The target was a thioredoxin family protein from Bacillota.

Target sequence: MKPVLRFFMLPTCPHCKNALRYMDELRAESPQYADVSITTINETLQPDIAKQYSYYLVPAFFLDDNKLHEGVPSKDLIRGVFDQYLAAEGKH

Starting binder sequence: QFRPFEEFKKEIEEEDMEEFYNLLKERVEKIKDKKLKEIAEEKLAKIKGAKNLDEFIAEVQDFVGSLRSGRKIFYKAFKEWKKRKGLNQ

The predicted pose of the binder on its target:
């Protein structure tokens, strides 16, 4: 089955806004990232989905059920998230 | 566009800081999830340590914006704070 990369966020969170900016930058810089598919979960709008995942800080990234990160992001961290997704996608 | 926080920013004064901190603390103490509570307490320590109103607002914003359930916890404290201020009008 194809892996699912989930991004848990709040629109008003500055760290979540930074994460979105880093994603845009990475997609613009590197062809392999241009089509990384992310399922974005706004925890206010989709509380029933968010409650199925164990995290305490946003932004949070999950590859299927595996938490890759929660809390303050960096561009390098999100590059690592994209790389883990692509490695998993290549093995499905 | 969390309206209660935007209203809070406009209304909070330096003399309100200790009272509002205590209202947040009371609600954090009731958190059942042990890990969530520990993280919330770390953020409370930063709120308590704020040296001025601007720093206080910034630390409350981080609590509201990054902590899971932080908006709900904040809103409960905010409603009680507004209720108390309304009684003084």
């Amino acid at each position: 089955m194809k892996p699912v990369l989930r991004f848990f966020m709040l629109p008003t969170c500055p760290h979540c806004k930074n994460a979105l900016r880093y994603m845009d930058e990475l997609r613009a810089e590197s062809p392999q990232y241009a089509d990384v598919s992310i399922t974005t979960i706004n925890e206010t709008l989709q509380p029933d989905i968010a409650k199925q995942y164990s995290y305490y800080l946003v932004p949070a990234f999950f590859l299927d059920d595996n938490k890759l990160h929660e809390g303050v992001p960096s561009k390098d961290l999100i590059r690592g998230v994209f790389d883990q997704y692509l490695a998993a996608e290549g093995k499905h | 566009q969390f309206r209660p926080f935007e209203e809070f920013k406009k209304e909070i004064e330096e003399e309100d800081m200790e009272e509002f901190y205590n209202l947040l603390k009371e609600r954090v103490e009731k958190i059942k999830d042990k890990k969530l509570k520990e993280i919330a307490e770390e953020k409370l320590a930063k709120i308590k340590g704020a040296k001025n109103l601007d720093e206080f607002i910034a630390e409350v914003q981080d609590f509201v914006g990054s902590l899971r359930s932080g908006r709900k916890i904040f809103y409960k404290a905010f409603k009680e704070w507004k209720k108390r201020k309304g009684l003084n009008q």

Every structure and binding outcome described here was computed rather than measured.

In the first candidate, mutating the binder's arginine 68 to leucine compromised predicted affinity for the target. From its loop, Arg68 had hydrogen bonded to the target backbone at Ala50, Tyr53 and Tyr55, packed against Tyr55 and Tyr56, and paired its own backbone with that of Tyr56. The variant could not be placed reliably on the target, plausibly because a leucine side chain has no hydrogen bonds to donate.

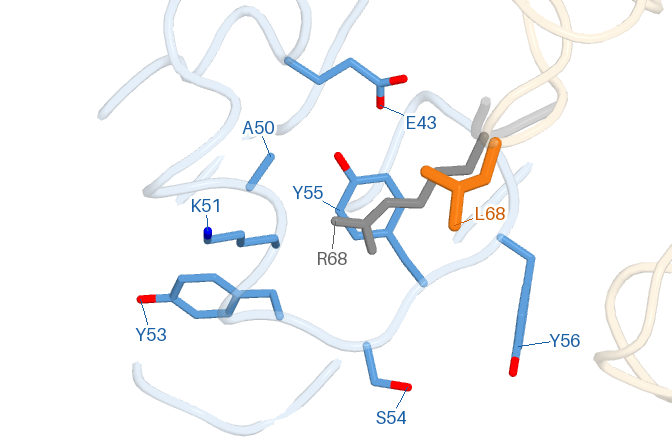
Arginine 68 to leucine, with the old side chain in gray, the new one in orange and target residues, including Ala50, Tyr53, Tyr55 and Tyr56, in blue. These views use one predicted model apiece and draw its polar contacts as dashes; the text follows the consensus of the predictions, so the two can differ.

With aspartate 33 to tyrosine and arginine 68 to valine, the modelled interaction suffered. Loop residue Asp33 had rested against target Tyr56, so both mutations altered partners of the same ring, and no dependable binding mode emerged. Valine cannot replace arginine's side-chain hydrogen bonds, though Tyr33 may also have contributed.

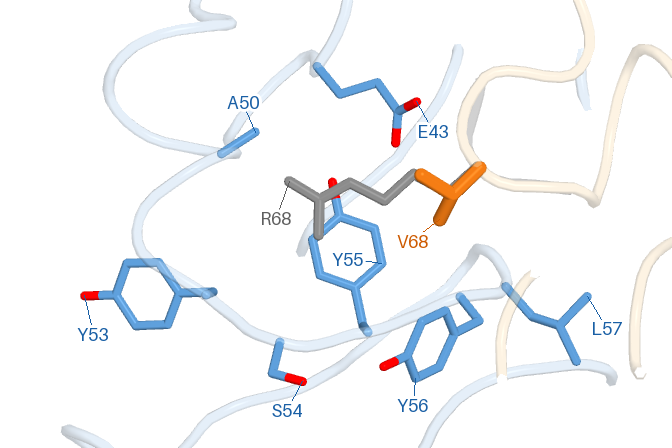
Arginine 68 to valine, overlaid on the parent's pose, near target Ala50, Tyr53, Tyr55 and Tyr56.

When phenylalanine 2 to alanine, aspartate 62 to serine and serine 66 to tyrosine were introduced, computed affinity fell. In the parent, Phe2 had grazed target Thr12, Asp62 had grazed target His15, and Ser66 in helix 4 had shared a backbone hydrogen bond with target Val58. The variant's placement was too uncertain to show which change mattered.

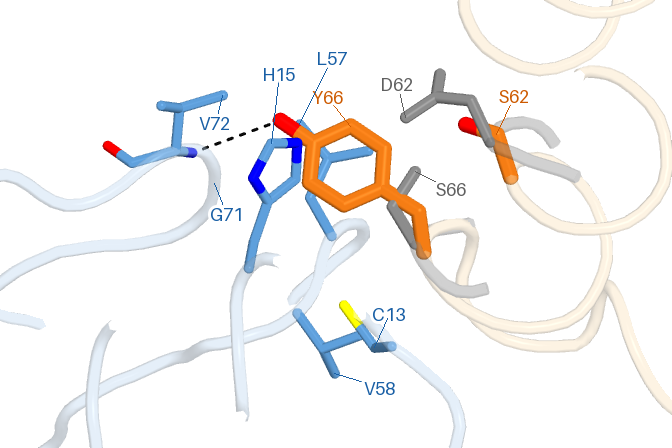
Serine 66 to tyrosine and aspartate 62 to serine, near target Cys13, His15 and Val58.

Predicted binding by the candidate carrying lysine 43 to arginine, serine 66 to alanine and leucine 67 to glutamine trailed that of the parent. The binder's Lys43, in helix 3, had lightly touched target Leu57, while loop residue Leu67 had brushed target Tyr56 and Leu57. A polar glutamine may suit those neighbours poorly, but with no trustworthy complex and several changes at once, that remained a guess.

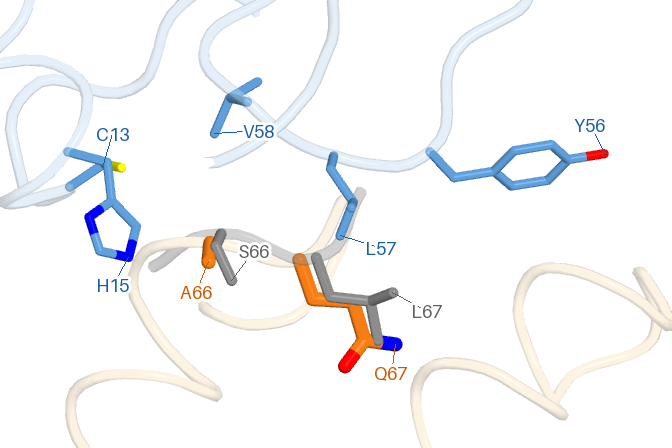
Serine 66 to alanine and leucine 67 to glutamine, beside target Tyr56, Leu57 and Val58.

The binder bearing serine 66 to methionine was predicted to engage the target more tightly than the parent did. Met66 kept the backbone hydrogen bond to target Val58 and added packing against target His15, Gly71 and Val72. Its long, flexible, nonpolar side chain apparently covered surface that serine could not reach. This candidate became the parent.

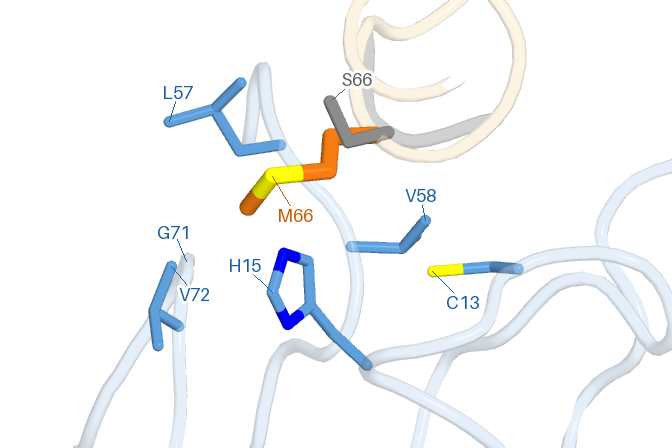
Serine 66 to methionine, with target His15, Val58, Gly71 and Val72.

The arginine 68 to methionine variant was expected to bind less avidly than this new parent, and it had no well-defined position on the target. Methionine offers much of arginine's length without the guanidinium group, which suggested that nonpolar packing could not substitute for the hydrogen bonds to the target backbone.

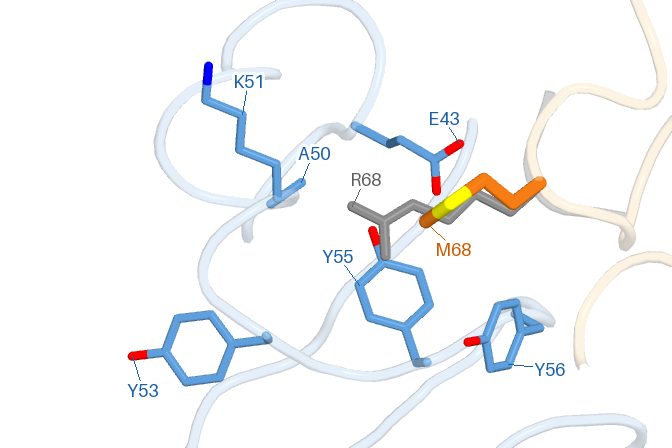
Arginine 68 to methionine, near target Ala50, Tyr53, Tyr55 and Tyr56.

Together, phenylalanine 2 to aspartate, leucine 67 to tyrosine and arginine 68 to leucine severely compromised predicted affinity. No credible complex was obtained. The binder's Phe2 and Leu67 had made only glancing contacts, so losing the Arg68 network was the likeliest cause, especially as Leu68 had already been unfavourable alone.

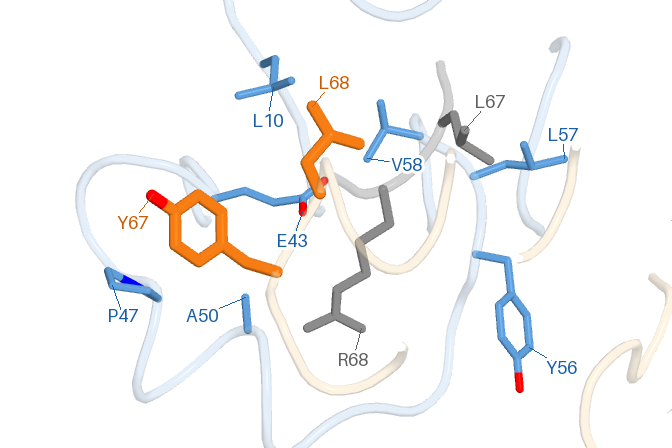
Arginine 68 to leucine and leucine 67 to tyrosine, with target Ala50, Tyr56, Leu57 and Val58.

For arginine 68 to serine, the modelled interaction suffered badly, and the binder's placement was again unresolved. Serine can form hydrogen bonds, but it is presumably too short to span the backbone of target Ala50, Tyr53 and Tyr55 or to lie along Tyr56. Polarity alone did not appear to be enough.

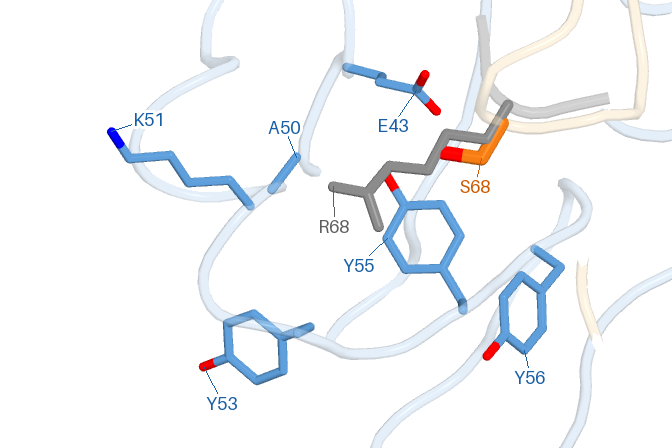
Arginine 68 to serine, near target Ala50, Tyr53, Tyr55 and Tyr56.

With valine 64 to alanine and glycine 65 to alanine introduced into helix 4, computed affinity rose. Position 64 gave up a faint contact with target Leu10. Gly65 had skimmed target Leu10, Cys13 and Val58, whereas Ala65 packed against Cys13. That contact or alanine's preference for helices may have helped, but the two mutations were not tested separately. Both were carried forward.

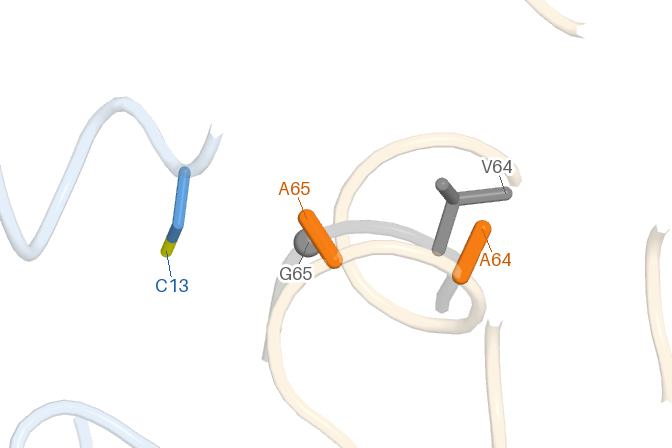
Glycine 65 to alanine and valine 64 to alanine, with target Cys13.

Predicted binding by the candidate with glutamine 1 to leucine and aspartate 33 to glutamate resembled that of the parent. The binder's first residue stayed in marginal contact with target Thr12. The longer Glu33 packed against and hydrogen bonded to target Tyr56, which Asp33 only grazed in this parent. The extra contacts brought no evident net benefit, and neither mutation was kept.

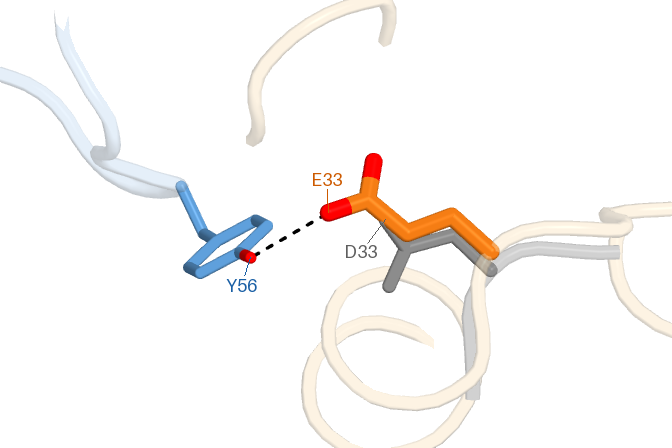
Aspartate 33 to glutamate, beside target Tyr56.

The binder bearing methionine 66 to valine and leucine 67 to tyrosine was predicted to engage the target far less tightly than the parent did. It could not be positioned with any certainty. Short, branched valine is less comfortable in a helix and might have disturbed the backbone pairing with target Val58, or Tyr67 might have crowded target Tyr56 and Leu57.

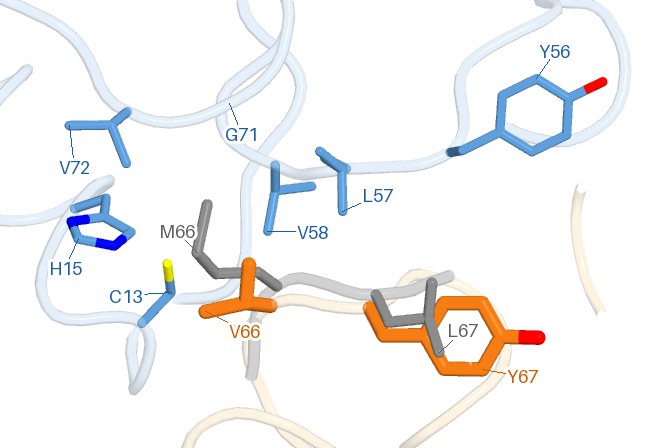
Methionine 66 to valine and leucine 67 to tyrosine, near target His15, Tyr56, Leu57 and Val58.

A candidate combining leucine 36 to glutamate, lysine 43 to valine and arginine 71 to lysine was expected to bind less avidly than the parent. In helix 3, Glu36 still lay against target Tyr56, though it put a charge where leucine had offered a nonpolar surface, and position 43 still only brushed target Leu57. In helix 5, the binder's Arg71 had packed against target Leu10 and hydrogen bonded to Thr44, while Lys71 merely grazed Thr44. The new charge or the lost contacts could explain the decline.

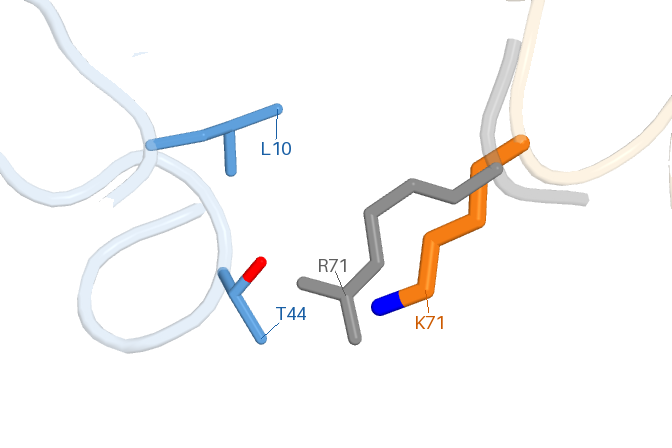
Arginine 71 to lysine, with target Leu10 and Thr44.

The mutations leucine 36 to alanine, glutamine 61 to leucine and methionine 66 to glutamine jointly compromised predicted affinity. Ala36 still met target Tyr56, but Leu61 lost glutamine's light contacts with target Thr12 and Pro14. Gln66 retained target His15 and the Val58 backbone bond, while exchanging target Gly71 and Val72 for Leu57. The binder's Asp33 even gained packing and a hydrogen bond with Tyr56, so the contacts gave no clear explanation.

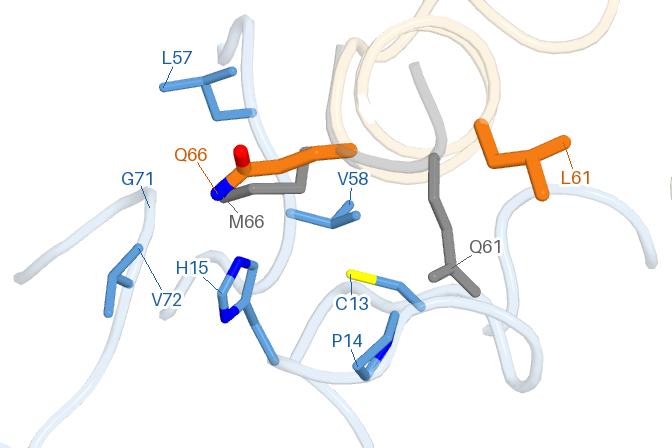
Methionine 66 to glutamine and glutamine 61 to leucine, near target Pro14, His15, Leu57 and Val58.

With lysine 35 to asparagine and serine 69 to glycine, the modelled interaction benefited. Asn35 in helix 3 packed against target Tyr56 as lysine had, and position 69 had no persistent target contact before or after. The contacts did not account for the gain, although glycine might have eased the loop conformation next to the binder's Arg68. Both mutations passed into the parent.

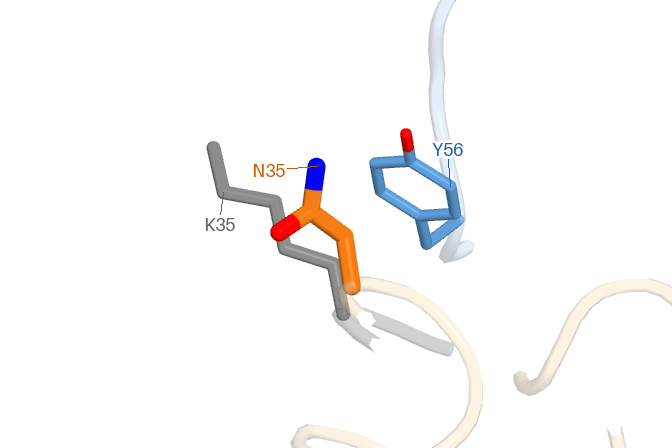
Lysine 35 to asparagine, beside target Tyr56.

When leucine 67 to phenylalanine and arginine 68 to valine were introduced, computed affinity fell sharply. No reliable bound arrangement was found. As before, losing arginine's hydrogen bonds to the target backbone was the probable cause, though the bulkier Phe67 may have added to it.

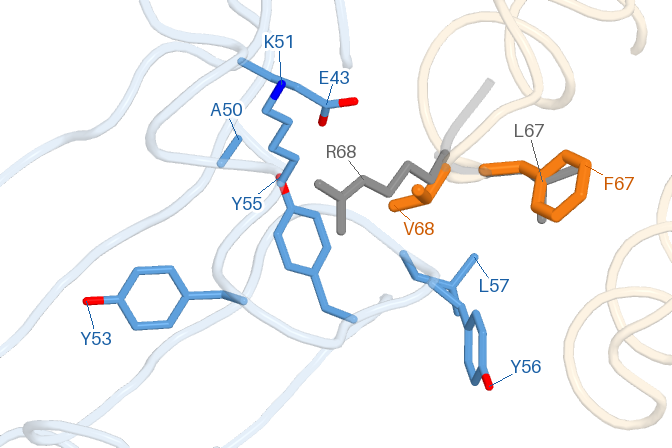
Arginine 68 to valine and leucine 67 to phenylalanine, near target Tyr53, Tyr55, Tyr56 and Leu57.

Predicted binding by the candidate with alanine 65 to glycine, arginine 71 to aspartate and asparagine 88 to proline surpassed that of the parent. Arg71 had only loose contacts in this parent, whereas Asp71 packed against target Leu10 and Thr44 and hydrogen bonded to Thr44, despite the like charge of target Glu43 nearby. Gly65 traded packing against target Cys13 for lighter contacts, and Pro88, like the asparagine before it, made no lasting contact.

Elsewhere, the binder's Phe2 settled against target Pro11 and Thr12 and its Phe5 against Thr12, while its Asp62 lost a hydrogen bond to target His15. The gain may therefore have reflected a broader adjustment of the fit. All three mutations were kept.

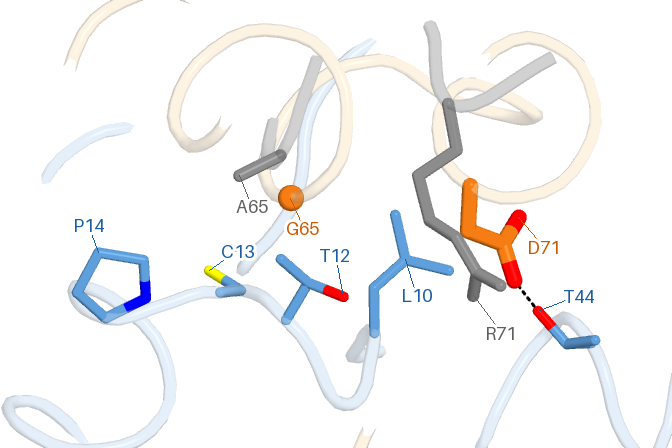
Arginine 71 to aspartate and alanine 65 to glycine, with target Leu10, Thr12, Cys13 and Thr44.

The binder bearing asparagine 35 to lysine, phenylalanine 63 to leucine and methionine 66 to glycine was predicted to engage the target more tightly than the parent did. Lys35 packed against target Tyr56 without the hydrogen bond Asn35 had by then acquired, and position 63 in helix 4 had no stable target contact either way. Gly66 gave up methionine's packing but preserved the backbone bond to target Val58. These losses did not explain the improvement, but they suggested that Met66's side chain, helpful earlier, was dispensable in this setting. The mutations were retained.

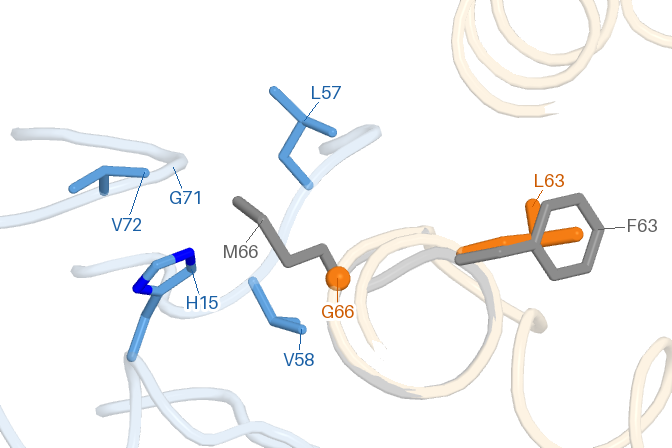
Methionine 66 to glycine and phenylalanine 63 to leucine, near target His15, Val58, Gly71 and Val72.

That candidate was the best overall, with a confidently modelled interface and far better predicted binding than the starting design. It differed from the start in carrying Leu63, Ala64, Gly66, Gly69, Asp71 and Pro88.

Final binder sequence: QFRPFEEFKKEIEEEDMEEFYNLLKERVEKIKDKKLKEIAEEKLAKIKGAKNLDEFIAEVQDLAGGLRGGDKIFYKAFKEWKKRKGLPQ

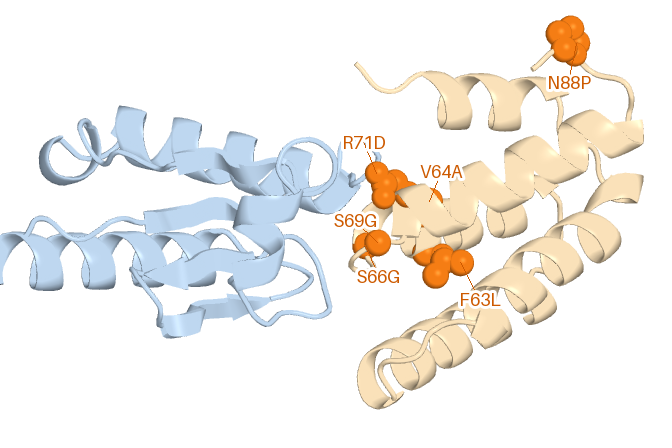
The final complex, with the target in pale blue, the binder in pale orange and side chains that differ from the start as orange spheres.

Above all, the predictions favoured arginine at binder position 68, where it hydrogen bonded to the backbone of target Ala50, Tyr53 and Tyr55 and lay against Tyr55 and Tyr56. The binder's Lys35, Leu36 and Ile39 supplied further aliphatic packing around target Tyr56. At binder position 66, the feature shared by the favoured designs was the backbone bond to target Val58, with methionine improving on serine and glycine serving in the final combination.

Across the rest of the site, the best design set the aromatic Phe5 against target Thr12, and the polar Gln61 against Thr12 and Pro14, with a hydrogen bond to the Thr12 backbone. Its Gly69 backbone bonded to target Glu43, and its Asp71 both packed against target Leu10 and hydrogen bonded to Thr44, as arginine originally had and lysine did not.

The clearest thing to avoid was replacing Arg68, whether with a nonpolar or a small polar side chain. Candidates that replaced the binder's Leu36 or Leu67, or put tyrosine, alanine, valine or glutamine at position 66, were also predicted to bind worse, but those mutations always came with others, so the case against each was weaker.